The binder covered a patch of a bacterial SGNH hydrolase-type esterase domain where helices meet several loops. One side offered a pair of glutamates beside an arginine. Elsewhere lay glycine-containing loops, a tryptophan, and a scattering of aspartates and histidines.

Target sequence: MGDSITEEWARVLPDFFQSSSYFNRGIGGQTTPQMLLRFKQDVINLNPAIVFILAGTNDIAGNTGPSNANMITNNIFSMAELSMSYNVKVALSSILPVDIYPWADHIKKVPETISKINQQLKSFSQKHSIIYIDYYSLMIGENRGLRKEYTTDGVHLNKEGYEVMSDLVQDVLKKESFAV

The starting design was a 66-residue minibinder: HHTAEERALLLKIQPKIRRVYMSIVRVERSGGNPEELEALKRRFERLKALFDALRDGTADFSRFLQ

Folding the sequences together gives this model.
Amino acid sequence: MGDSITEEWARVLPDFFQSSSYFNRGIGGQTTPQMLLRFKQDVINLNPAIVFILAGTNDIAGNTGPSNANMITNNIFSMAELSMSYNVKVALSSILPVDIYPWADHIKKVPETISKINQQLKSFSQKHSIIYIDYYSLMIGENRGLRKEYTTDGVHLNKEGYEVMSDLVQDVLKKESFAV
Amino acid sequence: HHTAEERALLLKIQPKIRRVYMSIVRVERSGGNPEELEALKRRFERLKALFDALRDGTADFSRFLQ
Repeated sequence: MGDSITEEWARVLPDFFQSSSYFNRGIGGQTTPQMLLRFKQDVINLNPAIVFILAGTNDIAGNTGPSNANMITNNIFSMAELSMSYNVKVALSSILPVDIYPWADHIKKVPETISKINQQLKSFSQKHSIIYIDYYSLMIGENRGLRKEYTTDGVHLNKEGYEVMSDLVQDVLKKESFAV
Repeated sequence: HHTAEERALLLKIQPKIRRVYMSIVRVERSGGNPEELEALKRRFERLKALFDALRDGTADFSRFLQ
């Protein structure tokens, strides 16, 4: 479940999604309230064993208006709680490092906002025994944005960046006994 | 600082900017047509300049709220 980062994953690494066991539910540009609105139809009604949630970067970019860390995390936690209420296992993903959104370069303190949200995601995951996927620590570069080798625009991943994400997801699935 | 109508106009322009931006990302990734890329970049710059000018009050909303 996610946005353009999730949606583009299927375009950049189509072989990762060739198995009928992996469903990409990314919709480009979507914010956490938009994702929450469709979450039951797009995730719960598919009856998955596990959902990976990567969300929040478009909220920070202001795609649907002003937001703050608490609004973003409340929506993410609502999706996680809804999943748990239907016995769907949850993996919460860190928001990827971003310095500046090129389409919304008026948004300030982006690295600080991402770090604040990721700490709240990690804390919630620990409290509720939810899987936390730390893409952020693997991908952070010198400017507190994405490492240059993983991106051309500082926000969206290239093939090398998606290979790192794919490897981490597969490690989680093996550890949780889903990779048969 | 903005009325509800002015905010609604800004929220209509914003997704257009993002969609054009994503088209640029995809064309650059594929090594696509340089003329298409340049046209997308010009469209992006025009939309971004309009959005920034409206947001910052250096352009008049009245032309778009009629």

Its first helix ran across most of the patch, while its second met the target's loop from W103 to H106. Each round applied mutations to the template, meaning the best design so far, and was judged against it. Every structure, gain, loss and tie described here was a computational estimate, not a measurement.

## Round 1: Y21H

The binder with Y21H was predicted to be a stronger hit than the starting design. In the first helix, Y21 had rested against the target's P102, W103, D153 and H156 and hydrogen-bonded to D153. Histidine kept all of this except the H156 contact, and the binder's V25 now reached D153 too. Elsewhere, binder Q14 lost its bond to the backbone of target G62, and binder R18 left G28.

The smaller ring may have let the helix settle closer to D153, though the mixed contact changes did not fully explain the gain. Y21H became the template.

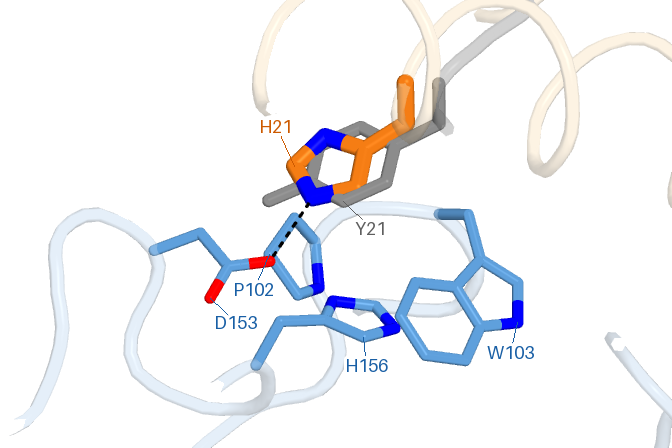
Y21H beside target P102, W103, D153 and H156, with the old side chain in gray, the new one in orange and target residues in blue. Only one of the repeated predictions is pictured each time, with dashes for its possible hydrogen bonds; the text counts only contacts that most of the models share.

## Round 2: R29D

With R29D, predicted affinity worsened. Farther along the first helix, R29 had formed a salt bridge with the target's E8 and leaned on V12. Aspartate traded both for a salt bridge with target R11. That was evidently a poor exchange, perhaps because it put a short, negative side chain near the target's glutamates. The template kept R29.

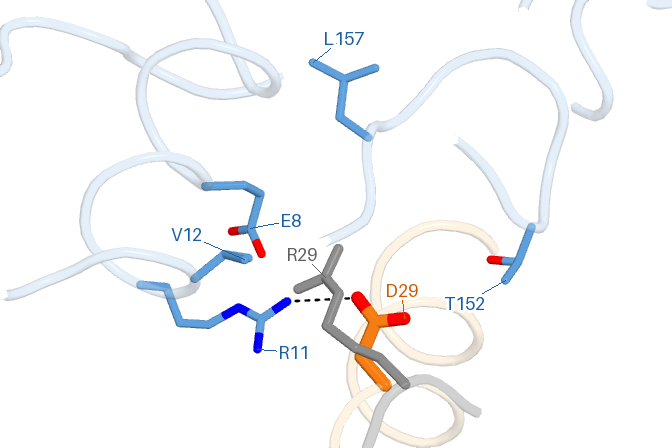
R29D with target E8, R11, V12 and L157.

## Round 3: M22S

The model said M22S weakened the interface. M22, in the first helix, had lain against the target's E8 and H156, and serine made no lasting contact. Binder R18 also lost touch with target G29, and binder R26 moved away from E8 and R11, although R29 gained a bond to the backbone of target L157. Methionine's long, flexible side chain probably filled space that serine left empty. M22 stayed.

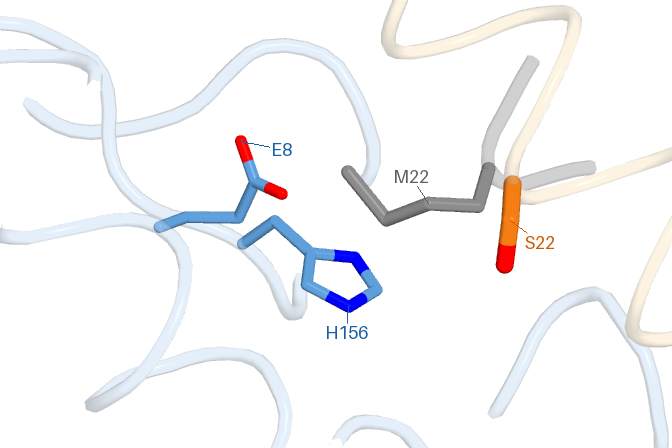
M22S with target E8 and H156.

## Round 4: R26E + K48R

R26E + K48R gave a weaker predicted hit than the template. In the first helix, R26 had paired with the target's E8 while sitting near the like-charged R11, and glutamate engaged neither. In the second helix, arginine preserved K48's salt bridge to target D105 but not its close packing there. Binder M22 lost contact with E8, while R18 gained a hydrogen bond to target S4.

An acid facing the target's glutamates was a plausible culprit, but the two mutations could not be separated. Neither was kept.

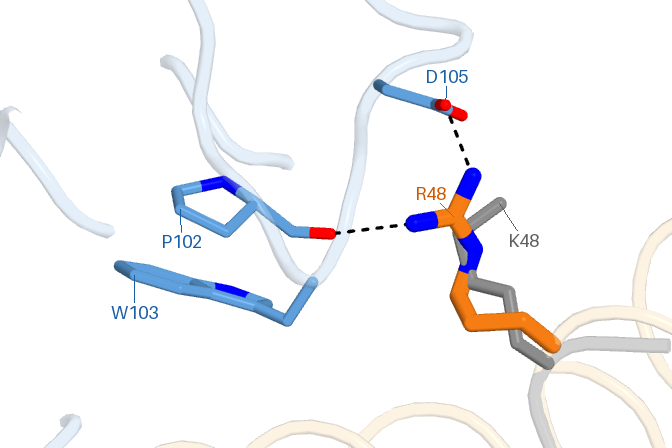
K48R with target P102, W103 and D105.

## Round 5: K48Q

Predicted affinity fell sharply with K48Q. Lysine had lain against the target's D105 and formed a salt bridge with it. Glutamine can hydrogen-bond but has no charge, and the variant could not be placed reliably on the target, so its contacts were unknown. The charge pair may have anchored the second helix, especially since the binder's own D52 had started out close to D105. K48 was retained.

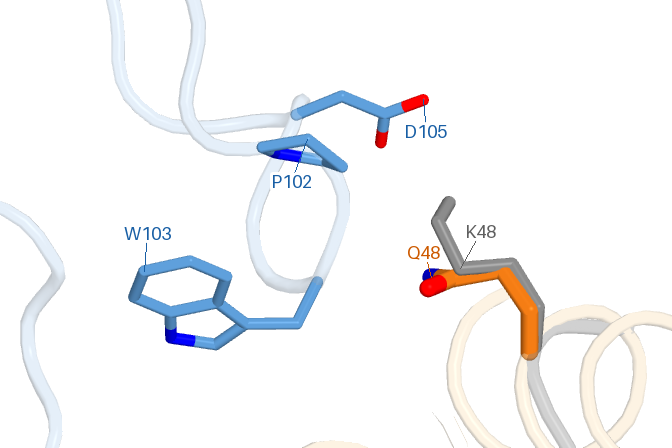
K48Q, laid onto the earlier design's pose, with target P102, W103 and D105.

## Round 6: R18Y + F44E

In the model, R18Y + F44E left the interface about as strong as before. In the first helix, R18 had touched the target's G29 and W103. Tyrosine kept those contacts, added G28, and hydrogen-bonded to S4 and the G29 backbone. Position 44, in the second helix, only grazed target P102 and W103 with either side chain. Binder M22 also reached target S4, K48 bonded to the P102 backbone, and R55 bonded to H106.

The richer contacts brought no net gain, so one mutation may have offset the other. The template was unchanged.

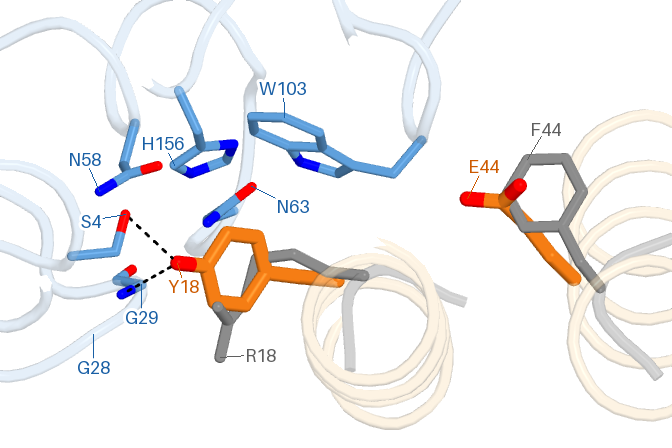
R18Y + F44E, with target residues including S4, G28, G29 and W103.

## Round 7: R55E

The binder carrying R55E was predicted to be a weaker hit. Late in the second helix, R55 had rested against the target's H106, and glutamate lost that contact. Arginine's long side chain and flat tip can lie along a ring, which may have suited this spot better than a shorter acid. R55 remained.

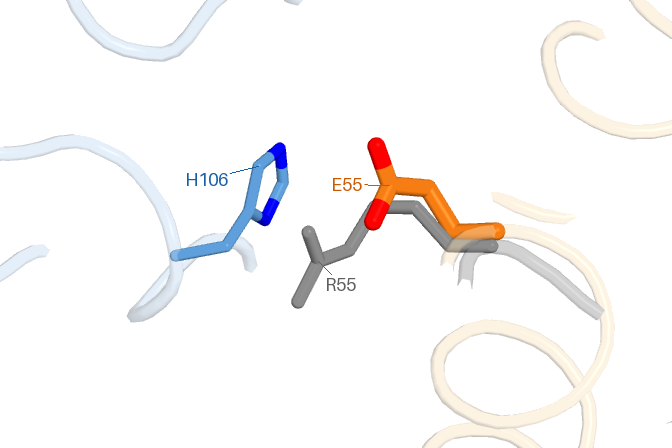
R55E with target H106.

## Round 8: H1S + R18Y

With H1S + R18Y, predicted affinity improved. Position 1, at the binder's free end, stayed off the target before and after. Y18 again extended arginine's contacts with target G29 and W103 to include G28, and hydrogen-bonded to S4 and the G29 backbone. Binder Q14 recovered its bond to the backbone of target G62, and M22 reached S4.

Glycines leave backbone exposed, a good surface for a flat ring with a hydrogen-bonding tip. Tyrosine was therefore the likelier contributor, although it was never tested alone. Both mutations entered the template.

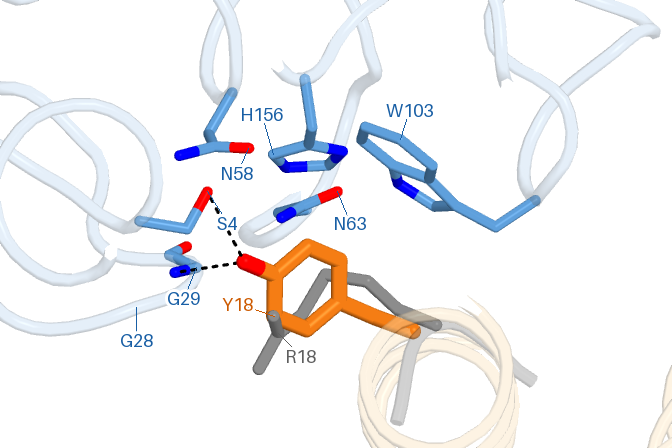
R18Y with target residues including S4, G28, G29 and W103.

## Round 9: Q14E + R55G

The model said Q14E + R55G greatly weakened the interface. In the first helix, Q14 had hydrogen-bonded to the backbone of the target's A61 and G62, whereas glutamate merely brushed G62. Unlike glutamine, a charged glutamate cannot donate a hydrogen bond to a backbone carbonyl. G55 lost arginine's contact with target H106, and glycine also tends to loosen helices. Both mutations could have contributed, and both were dropped.

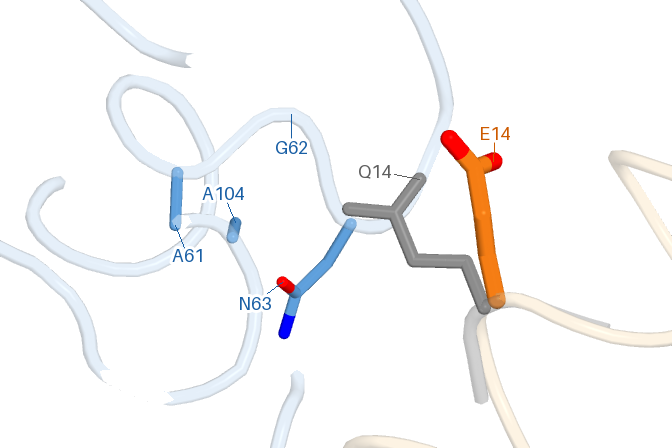
Q14E with target A61, G62, N63 and A104.

## Round 10: M22E + F44P

M22E + F44P produced a far weaker predicted hit. M22 had nestled against the target's S4, E8 and H156, and F44 against W103. The variant had no trustworthy bound arrangement, leaving only chemistry as a guide. Glutamate would have brought negative charge near E8, and proline could have distorted the second helix. The template stood.

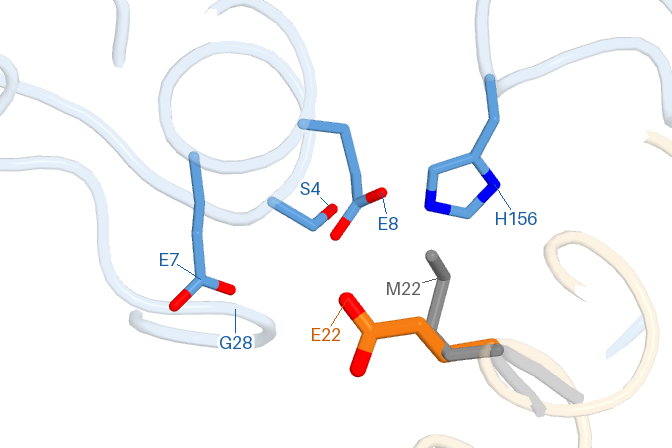
M22E with target S4, E7, E8, G28 and H156.

## Round 11: P15Q

Predicted affinity rose with P15Q. P15 had sat in the first helix without engaging the target, while glutamine hydrogen-bonded to the backbone of target N63. Binder F44 lost its contact with W103. The gain plausibly came from the new bond, from removing a proline from a helix, or from both. P15Q joined the template.

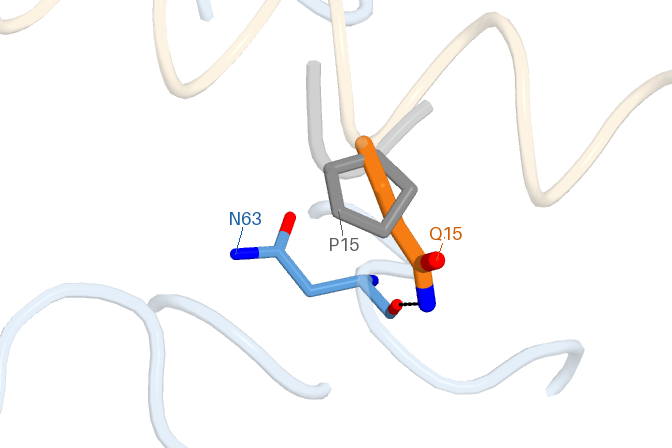
P15Q with target N63.

## Round 12: E35A + R63P

According to the model, E35A + R63P left the interface intact. Binder position 35 lay in the second helix and position 63 in the tail. Neither held a contact with the target before or after, which probably explained the tie. They were not carried forward.

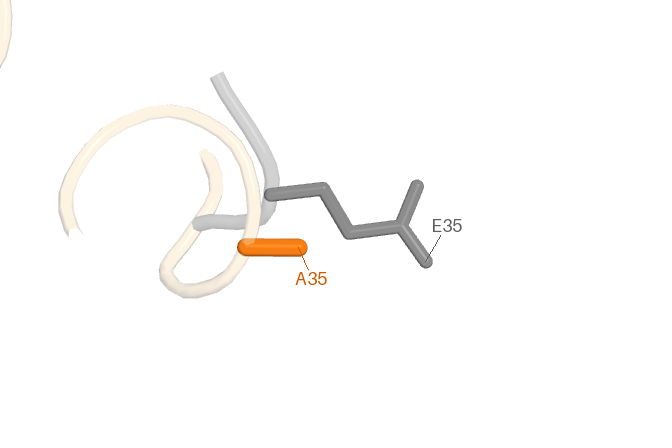
E35A, with no target residue close enough to be drawn.

## Round 13: F51E

The binder with F51E was a weaker predicted hit than the template. In the second helix, F51 had pressed against the target's H106, which glutamate only skimmed. Binder R55 gained a hydrogen bond to H106, but this apparently could not replace the broad surface of an aromatic ring. F51 was kept.

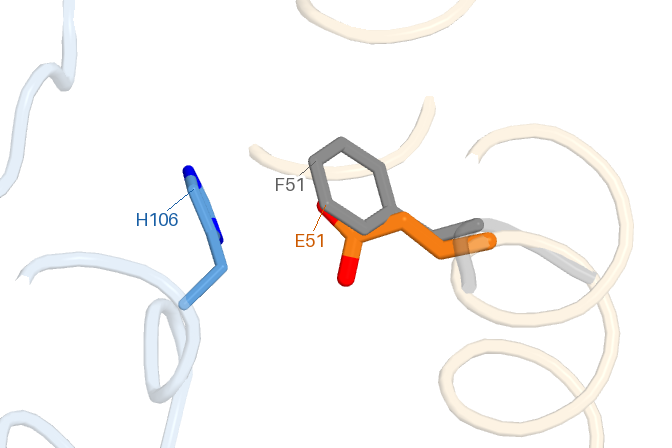
F51E with target H106.

## Round 14: R26M

With R26M, predicted affinity was maintained. R26 had formed salt bridges with the target's E7 and E8, and methionine made only glancing contact with E8. Binder Y18 lost its bond to target S4 and M22 left E8, while R29 gained a bond to the L157 backbone.

Arginine had also sat near the target's positive R11, so removing that repulsion may have balanced the losses. The salt bridges seemed to be worth less than they looked. The template still carried R26.

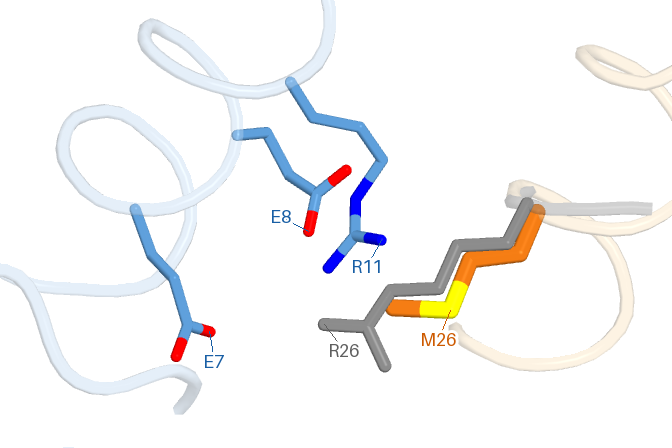
R26M with target E7, E8 and R11.

## Round 15: F51E + D56A

The model said F51E + D56A weakened the interface. E51 again gave up most of phenylalanine's contact with the target's H106. Position 56, in the second helix, stayed clear of the target in both forms, and binder F44 regained contact with W103. Since F51E alone had also hurt, it probably accounted for the decline. Neither mutation was adopted.

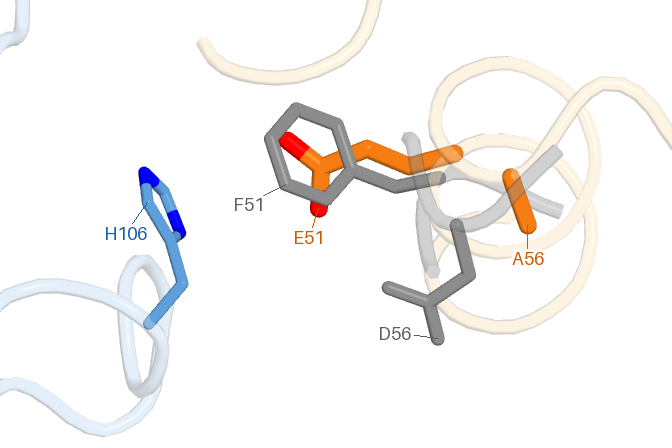
F51E + D56A, with target H106.

## Round 16: Y18H + H21Y

Y18H + H21Y made a weaker predicted hit. H18 held on to the target's W103 but lost tyrosine's contacts with S4, G28 and G29, hydrogen bonds included. Y21 kept histidine's contacts and restored the one with target H156. Binder R29 gained a bond to the backbone of target L157, and F44 touched W103.

Histidine was probably too short to span the site at position 18, and H21Y undid an earlier gain, so both may have cost something. The template kept Y18 and H21.

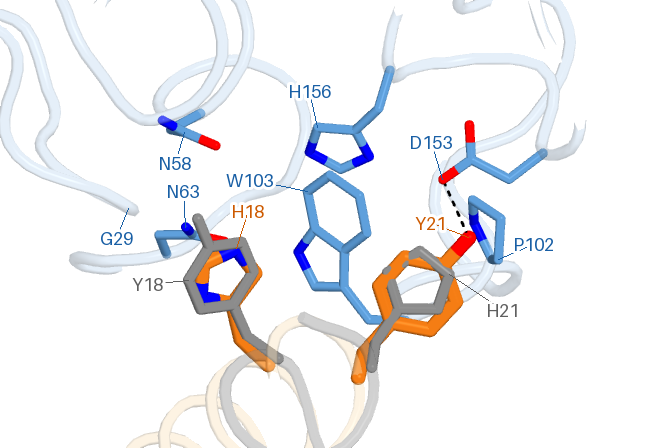
Y18H + H21Y, with target residues including G29, P102, W103, D153 and H156.

## Round 17: R29Q

Predicted affinity held steady with R29Q. Glutamine gave up arginine's salt bridge to the target's E8 and its contact with V12, but hydrogen-bonded to R11 and the L157 backbone. Alongside R29D, this suggested that position 29 could do without a positive charge but was poorly served by a short acid. The template was left as it was.

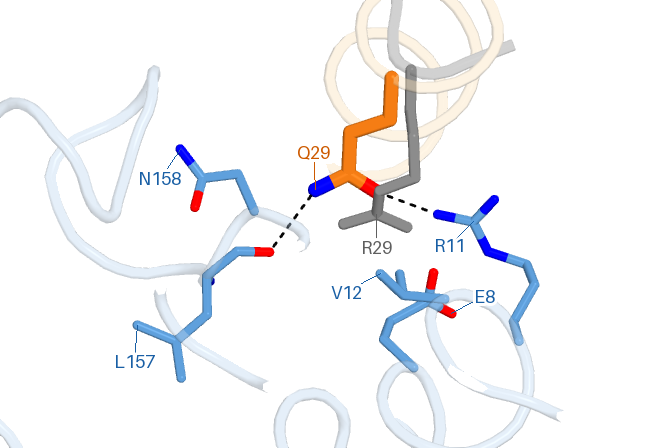
R29Q with target E8, R11, V12 and L157.

## Round 18: F44Y + K48F

In the model, F44Y + K48F severely weakened the interface. F44 had rested against the target's P102, and tyrosine instead hydrogen-bonded to that residue's backbone. F48 lay against target W103 and D105 but could not form lysine's salt bridge. Binder Q14 also lost its bond to the G62 backbone.

As with K48Q, removing the positive partner of D105 coincided with a large drop, though a share for F44Y could not be excluded. Both were discarded.

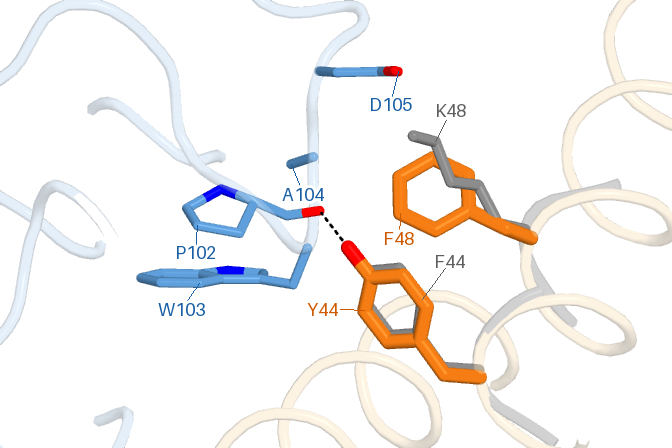
F44Y + K48F, with target P102, W103, A104 and D105.

## What this target wants

The best design was the template from round 11, carrying H1S + P15Q + R18Y + Y21H. It was predicted to bind far better than the start, with a confidently modelled interface.

Final sequence: SHTAEERALLLKIQQKIYRVHMSIVRVERSGGNPEELEALKRRFERLKALFDALRDGTADFSRFLQ

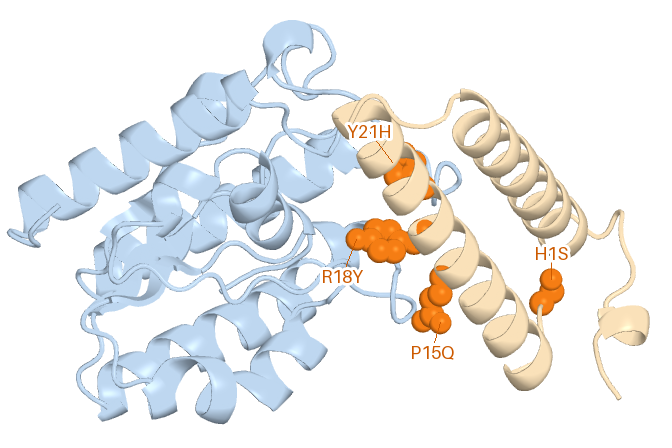
The whole final complex, with the target in pale blue, the binder in pale orange and side chains that differ from the start as orange spheres.

Along the binder's first helix, the predictions favored glutamines at 14 and 15, bonding to the target's backbone from A61 to N63. They favored tyrosine at 18, spanning target S4, G28, G29 and W103, though that evidence came from paired mutations. Histidine suited position 21, against target W103 and D153, and methionine suited 22, against E8 and H156. Positions 26 and 29 were more forgiving, accepting methionine and glutamine respectively in place of arginine.

On the second helix, the predictions favored a positive charge at 48 facing target D105, with lysine the best-supported choice. They also favored phenylalanine at 51 and arginine at 55, both against target H106.

The changes to avoid, by these predictions, were removing the charge at 48, shrinking 22 to serine, and placing the tested acids at 29, 51 or 55. Acids at 14, 22 and 26, and proline or glycine in the second helix, were also suspect, but appeared only alongside other mutations.